User: The target is ribosome maturation factor RimM from Acidobacteriota.

Target sequence: MSRPTRFLAVGRVRKPHGVHGELLVEILTDFPQRLAVGVSVGVGQAEPEQFFTVKSVRLHKGAWLLKLSECTRREQADSFREQYLFLPEQEREALPANYYYEHELAGLRCLLLDGREAGTVQRLEAGPAGAWLVVLQGEREVLVPFVSPIVVRVDLEQGCVLLDPPEGLLFGDAL

Starting minibinder: RSRRERRERLLRQFEEIQERQEERFMELYEEYEERRGRGEDTSGLRERFAQLQIILIILRDIIEGLRRMR

Advisor: All structures and outcomes here are computed predictions, not measurements, and real binding may differ.

User: Do L10Y, Q13G and D61E together tend to improve or spoil binding?

Advisor: They seem to do neither in the predictions, so the starting design remains the current lead. Binder L10 rests against target W132 and L143. Tyrosine keeps both, adds V134 and hydrogen bonds to R123 and E125, while binder E61 forms a salt bridge with target R92. However, binder G13 nearly loses target L143, and the binder shifts, bringing its R6 and R9 near the like charge of target R123. Gains and losses may cancel.

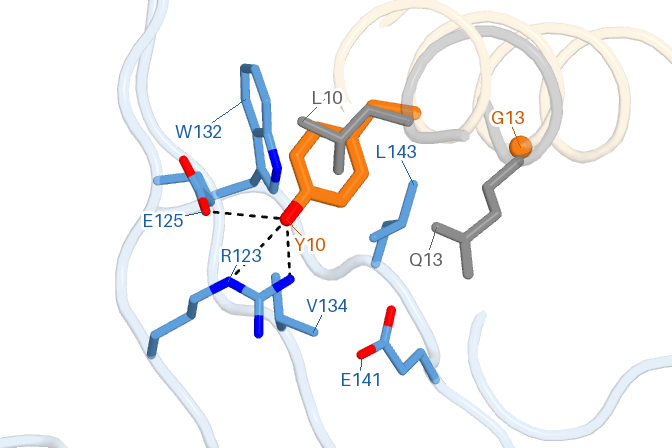
Binder mutations L10Y and Q13G, with old side chains gray, new ones orange, and target residues including R123, E125, W132 and L143 blue. In every panel, a dashed line is a polar contact in that particular model; the text goes by what most predictions agree on, which may be fewer bonds.

User: Is the interaction likely to be reinforced by A50S, Q53M and I58V?

Advisor: Yes, it is predicted to be reinforced, and this becomes the current lead. Binder Q53 has no stable partner, whereas methionine settles against target S40, F51 and P88 as the pose shifts. Binder V58 keeps target V147, and binder S50 only grazes the target. A flexible, nonpolar side chain reaching the phenylalanine and proline rings is a plausible explanation, though the step does not isolate it.

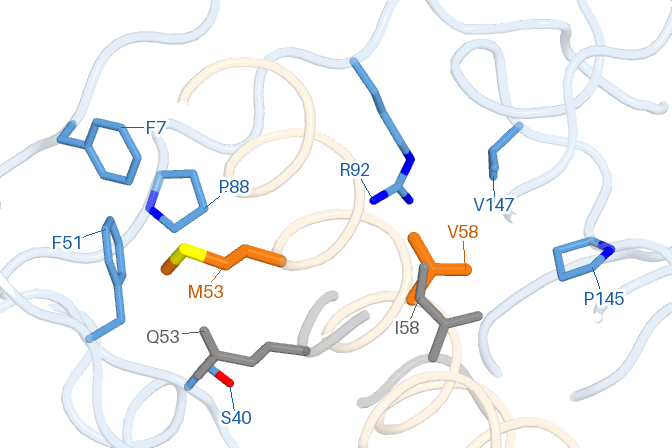
Binder mutations Q53M and I58V with target S40, F51, P88 and V147.

User: Could R20H, I57W and G65Y boost affinity?

Advisor: No, predicted binding drops, and the current lead stays. Binder R20 pairs with target D173, a salt bridge that the shorter, mostly neutral histidine is unlikely to keep. Binder I57 and G65 only brush target Q90 and P128, respectively, but large rings may not fit there. The variant cannot be placed reliably, so these reasons are conjecture.

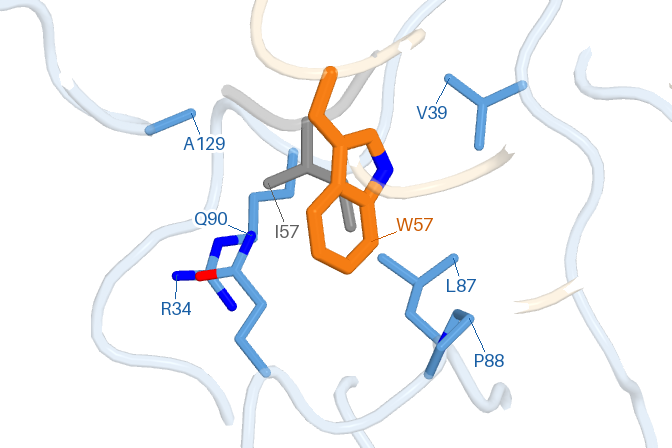
Binder mutation I57W with target R34, V39, P88 and Q90.

User: Do L10M, R20I and Y32F tend to help or harm binding?

Advisor: They are expected to harm it and are dropped. In the current lead, L10 touches target W132, R20 pairs with target D173, and Y32 skims target E49. Isoleucine cannot form that salt bridge, but with no dependable pose for the variant, the cause stays open.

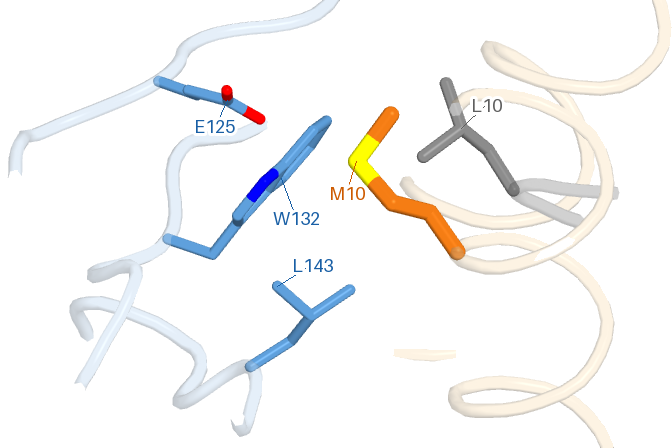
Binder mutation L10M with target E125, W132 and L143.

User: Are Y29A, M53S and L66W likely to strengthen the interaction?

Advisor: No, they are predicted to undermine it, so none is kept. Binder M53 lies against target S40, F51 and P88, a patch that a small, polar serine would probably leave uncovered. Binder Y29 and L66 make only glancing contacts. The variant's placement is uncertain, and any of the three mutations could contribute.

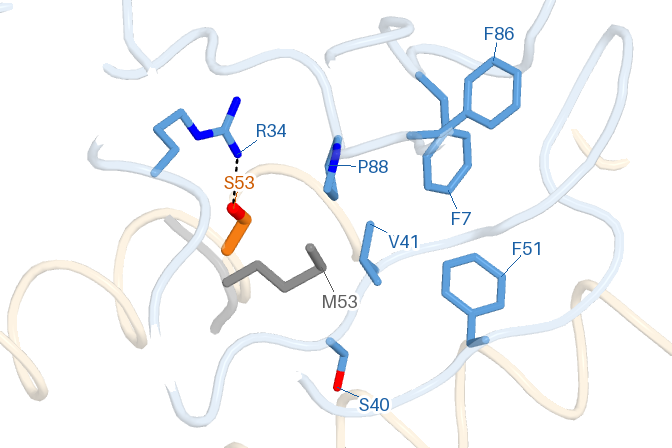
Binder mutation M53S with target F7, S40, F51 and P88.

User: Could I57Q and R60T raise affinity?

Advisor: No, computed binding stays about level, and the current lead is unchanged. Binder position 57 trades a faint contact with target Q90 for faint ones with R34 and V39. Binder position 60 loses its light touch on target A36 and V39. Neither side chain appears to contribute much in this design.

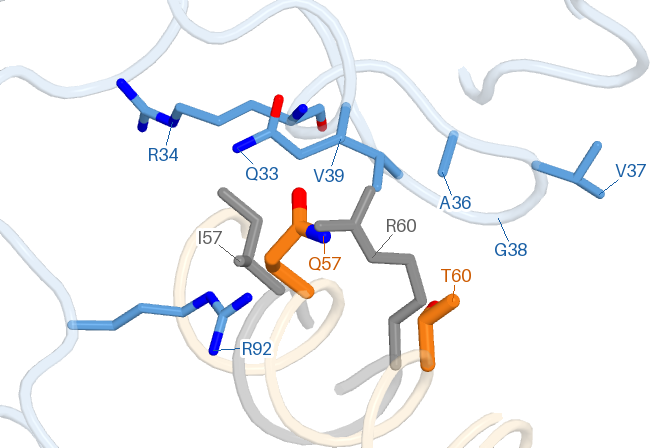
Binder mutations I57Q and R60T with target R34, A36 and V39.

User: Would F25T with G65I improve or spoil binding?

Advisor: The pair is predicted to spoil it badly and is discarded. Binder F25 leans on target S40, and threonine offers much less surface. Binder G65 lies beside target P128, where a branched side chain might crowd the target's loop. No trustworthy pose emerges to support either idea.

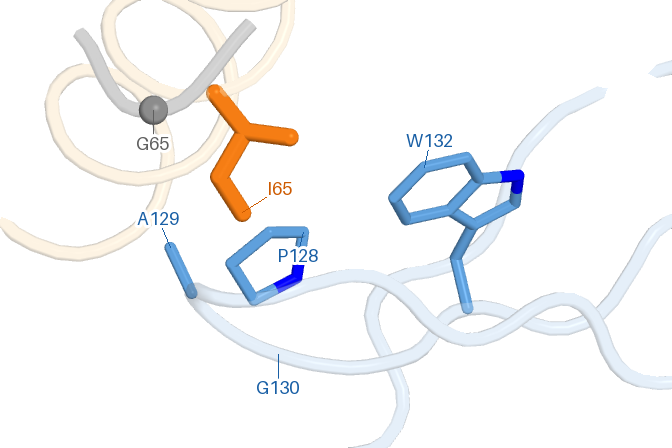
Binder mutation G65I with target P128, A129, G130 and W132.

User: Is the interaction likely to be reinforced by L10F, E47A and L56V?

Advisor: No, it is expected to weaken, and the current lead stands. Binder L10 contacts target W132, binder E47 grazes target T5, and binder L56 has no regular target partner. A rigid phenylalanine might fit beside the tryptophan less well than leucine, but the new contacts are too uncertain to tell.

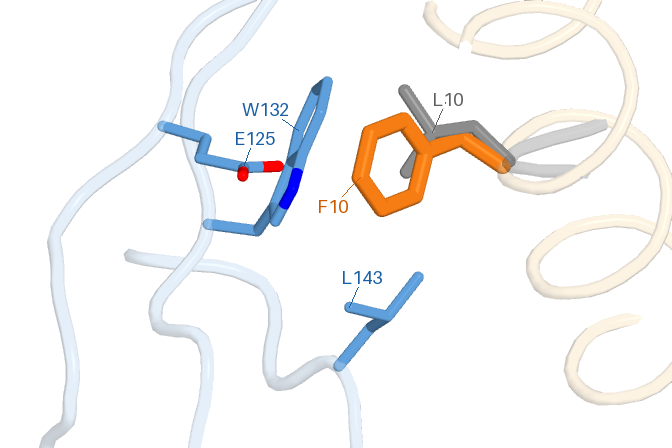
Binder mutation L10F, laid onto the earlier design's pose, with target E125, W132 and L143.

User: Could F14M and I62L boost binding?

Advisor: No, predicted binding falls sharply, so both are dropped. Binder F14 and I62 both press against target W132, and F14 also meets target L143. Both replacements remain hydrophobic, which suggests that this patch needs a particular shape as well. The variant has no reliable pose, and the two effects cannot be separated.

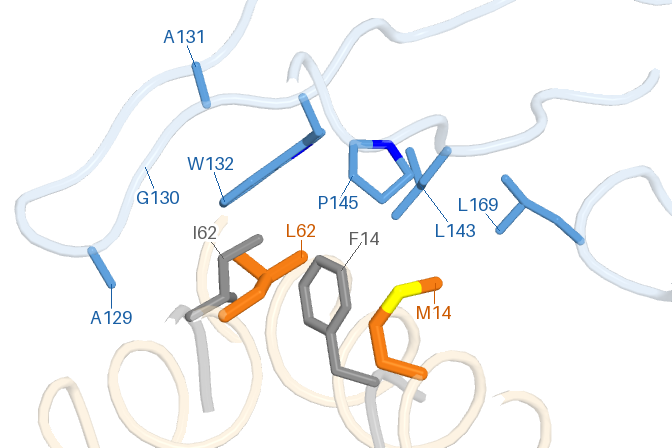
Binder mutations I62L and F14M with target W132, L143, P145 and L169.

User: Do Q13K and R46L tend to improve or spoil binding?

Advisor: They improve it in the predictions, giving a new current lead. Binder R46 pairs with target E47 and hydrogen bonds to the backbone of target P48. Leucine instead nestles against target F7, E47, P48 and F51, a partly aromatic surface that should suit it. Binder position 13 moves from target L143 to L169, touching it and hydrogen bonding to its backbone. Binder Y32 also gains a backbone hydrogen bond to target P48. These gains apparently outweigh the polar contacts lost by binder R20 and Q21.

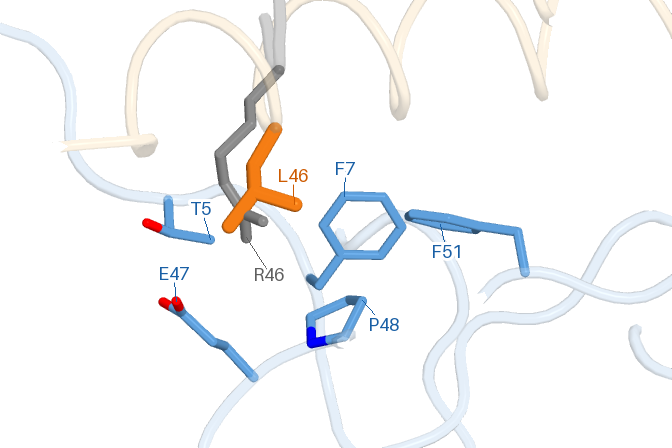
Binder mutation R46L with target F7, E47, P48 and F51.

User: Are I57M and I62V likely to reinforce the interaction?

Advisor: Yes, the modelled interaction is stronger, and both are carried forward. Binder position 57 keeps target R92 and lets go of V39, while binder V62 meets target W132 and P145 just as isoleucine does. Elsewhere, binder F14 gains target P145 and binder D61 settles against target R92. The mutated residues' own contacts explain little, so the benefit may come from a closer fit nearby.

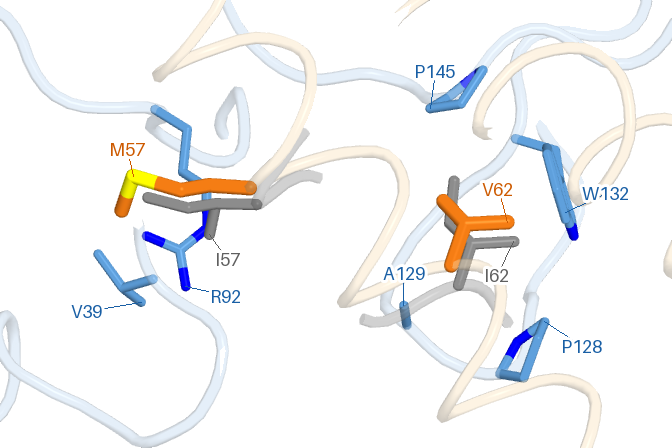
Binder mutations I62V and I57M with target V39, R92, W132 and P145.

User: Could E16R, Y29N and Q51H increase affinity?

Advisor: Yes, predicted affinity rises, and this becomes the current lead. Binder Y29 lies against target Q50 and F51, whereas asparagine's short amide hydrogen bonds to the F51 backbone. Binder H51 reaches target P149, where glutamine has no lasting contact, and binder M53 adds target V41. Position 16 of the binder makes no stable contact either way. The hydrogen bond and the histidine ring against proline could each help.

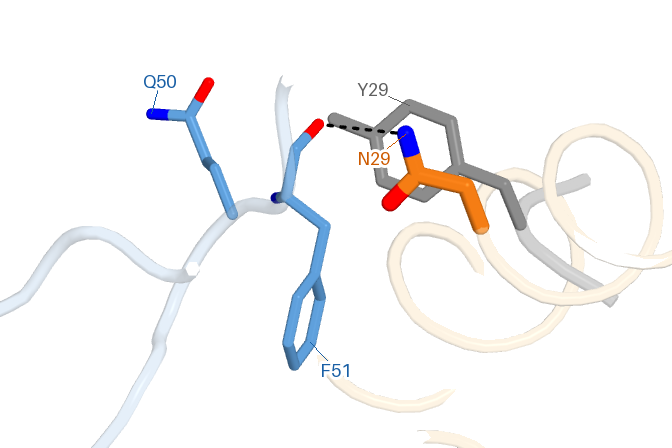
Binder mutation Y29N with target Q50 and F51.

User: Would R20M, L46A and L66I help or harm binding?

Advisor: They are predicted to harm it greatly, and none is kept. Binder M20 still touches target E167 but lacks arginine's salt bridge to it. Binder L46 covers target F7, P48 and F51, while alanine hardly reaches F7. Binder I66 retains only a trace of leucine's contact with target P128. Loosening three separate places at once probably accounts for the large drop.

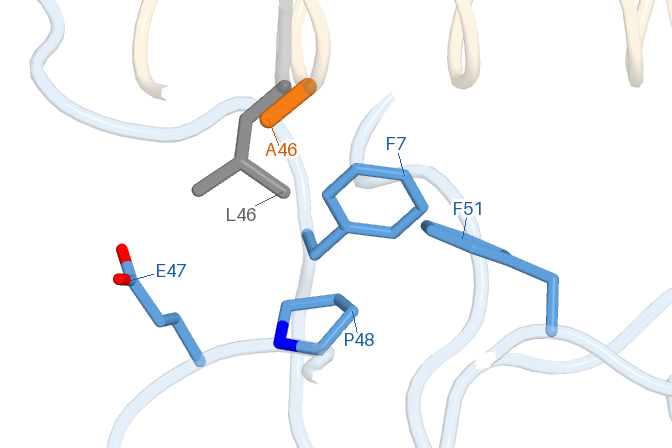
Binder mutation L46A with target F7, E47, P48 and F51.

User: Is the interaction likely to be strengthened by Y32F and E33Q?

Advisor: No, it is expected to stay much as it is, so the current lead remains. Without the hydroxyl, binder F32 loses the hydrogen bond to the backbone of target P48, but its ring stays against target E49 and F51. Binder Q33 adds a bond to the backbone of target E49, where glutamate has no firm contact. One bond may offset the other, or both may matter little.

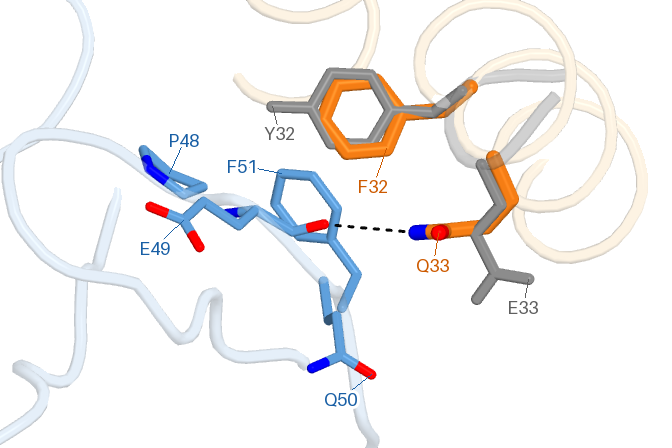
Binder mutations Y32F and E33Q with target P48, E49, Q50 and F51.

User: Could K13R and L59V boost binding?

Advisor: No, they reduce predicted binding and are set aside. Binder R13 keeps lysine's hydrogen bond to the backbone of target L169 and adds one to that of D173. However, it rests on target L175 instead of L169 and approaches the positive charge of target R140, so repulsion may outweigh the extra bond. Binder position 59 has no consistent target contact in either form, though valine could make its helix less stable.

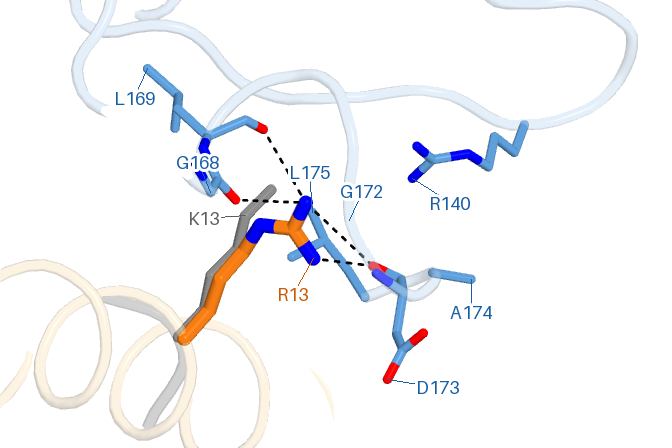
Binder mutation K13R with target R140, L169, D173 and L175.

User: Do M26Q and G65L tend to improve or spoil binding?

Advisor: They spoil it severely in the predictions, and the current lead stays. Binder position 26 loses a faint contact with target E70. Binder L65 lies against target P128 and A129, where glycine only skims P128, while binder E47 loses its packing against target R6. These contacts do not explain so large a drop. Bulk at binder position 65 may disturb how the helix sits, but M26Q could also be responsible.

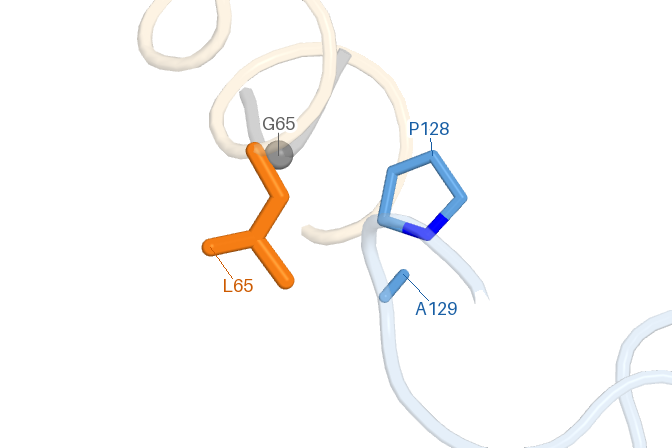
Binder mutation G65L with target P128 and A129.

User: Are F14R, I17E and F49H likely to reinforce the interaction?

Advisor: No, they are predicted to undermine it heavily and are discarded. Binder F14 contacts target W132, P145 and L169, binder I17 contacts target P166, G168 and L169, and binder F49 meets target F51. Charged or polar groups are costly to bury against such nonpolar surfaces. That is a likely reason, although the variant cannot be positioned with confidence.

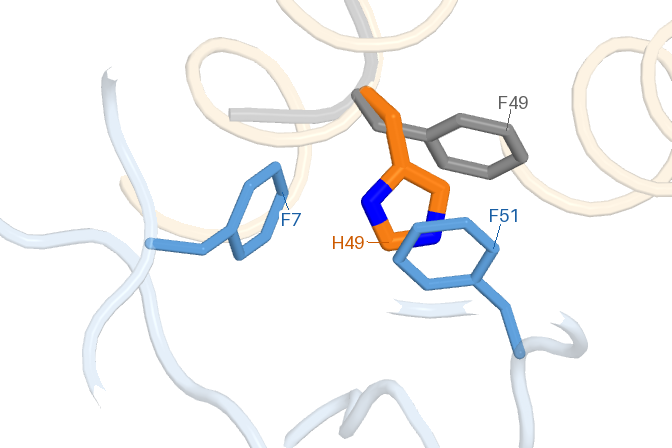
Binder mutation F49H, laid onto the earlier design's pose, with target F7 and F51.

User: Could L59F and R60Q raise affinity?

Advisor: No, computed affinity falls, and neither is kept. Unlike leucine, binder F59 reaches target I150, P166 and L169, and R60Q removes a positive charge near target R92. Yet binder F14 and V62 both lose target P145, and binder M53 loses target V41. The new ring may make its contacts by displacing more useful ones.

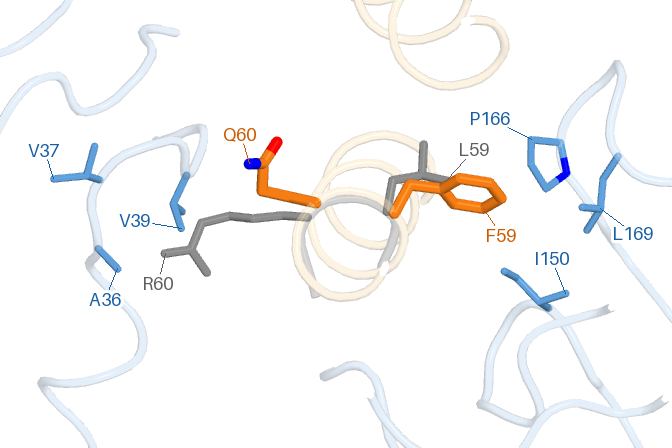
Binder mutations L59F and R60Q with target V39, I150, P166 and L169.

User: Which design is best overall, and what does this target want from a binder?

Advisor: The best carries Q13K, E16R, Y29N, R46L, A50S, Q51H, Q53M, I57M, I58V and I62V. It is predicted to bind far better than the starting design, and its interface is modelled with confidence.

Final sequence: RSRRERRERLLRKFERIQERQEERFMELNEEYEERRGRGEDTSGLLERFSHLMIILMVLRDVIEGLRRMR

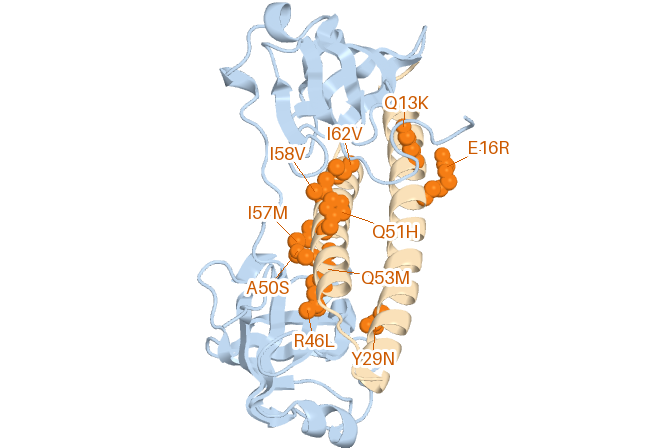
The whole final complex, with the target pale blue, the binder pale orange, and side chains that differ from the start as orange spheres.

The predictions favor two helices covering two largely nonpolar patches, although the mutations come in groups, so each position's role is inferred. Around target F7, S40, F51 and P88, they favor substantial hydrophobic side chains on the binder: leucine at 46, methionine at 53, and aromatic rings at 25, 32 and 49. Across target W132, P145, V147, P149, I150, P166 and L169, they favor binder F14 with aliphatic I17, I54, I55, V58 and V62, flanked by L10 and H51.

Around these patches, the favored design has polar side chains with specific partners. Binder K13 and N29 hydrogen bond to the backbones of target L169 and F51, and binder R6, R20 and D61 pair with target E125, E167 and R92, respectively.

The predictions disfavor combinations that put charge at binder positions 14 and 17, shrink 25, 46 or 53, replace R20, or bring an arginine at 13 near target R140. Bulk at binder position 65, beside target P128, appears only in designs predicted to bind worse. Even swaps between hydrophobic residues can accompany a loss, so the predictions favor added contacts that leave the fit on both patches intact.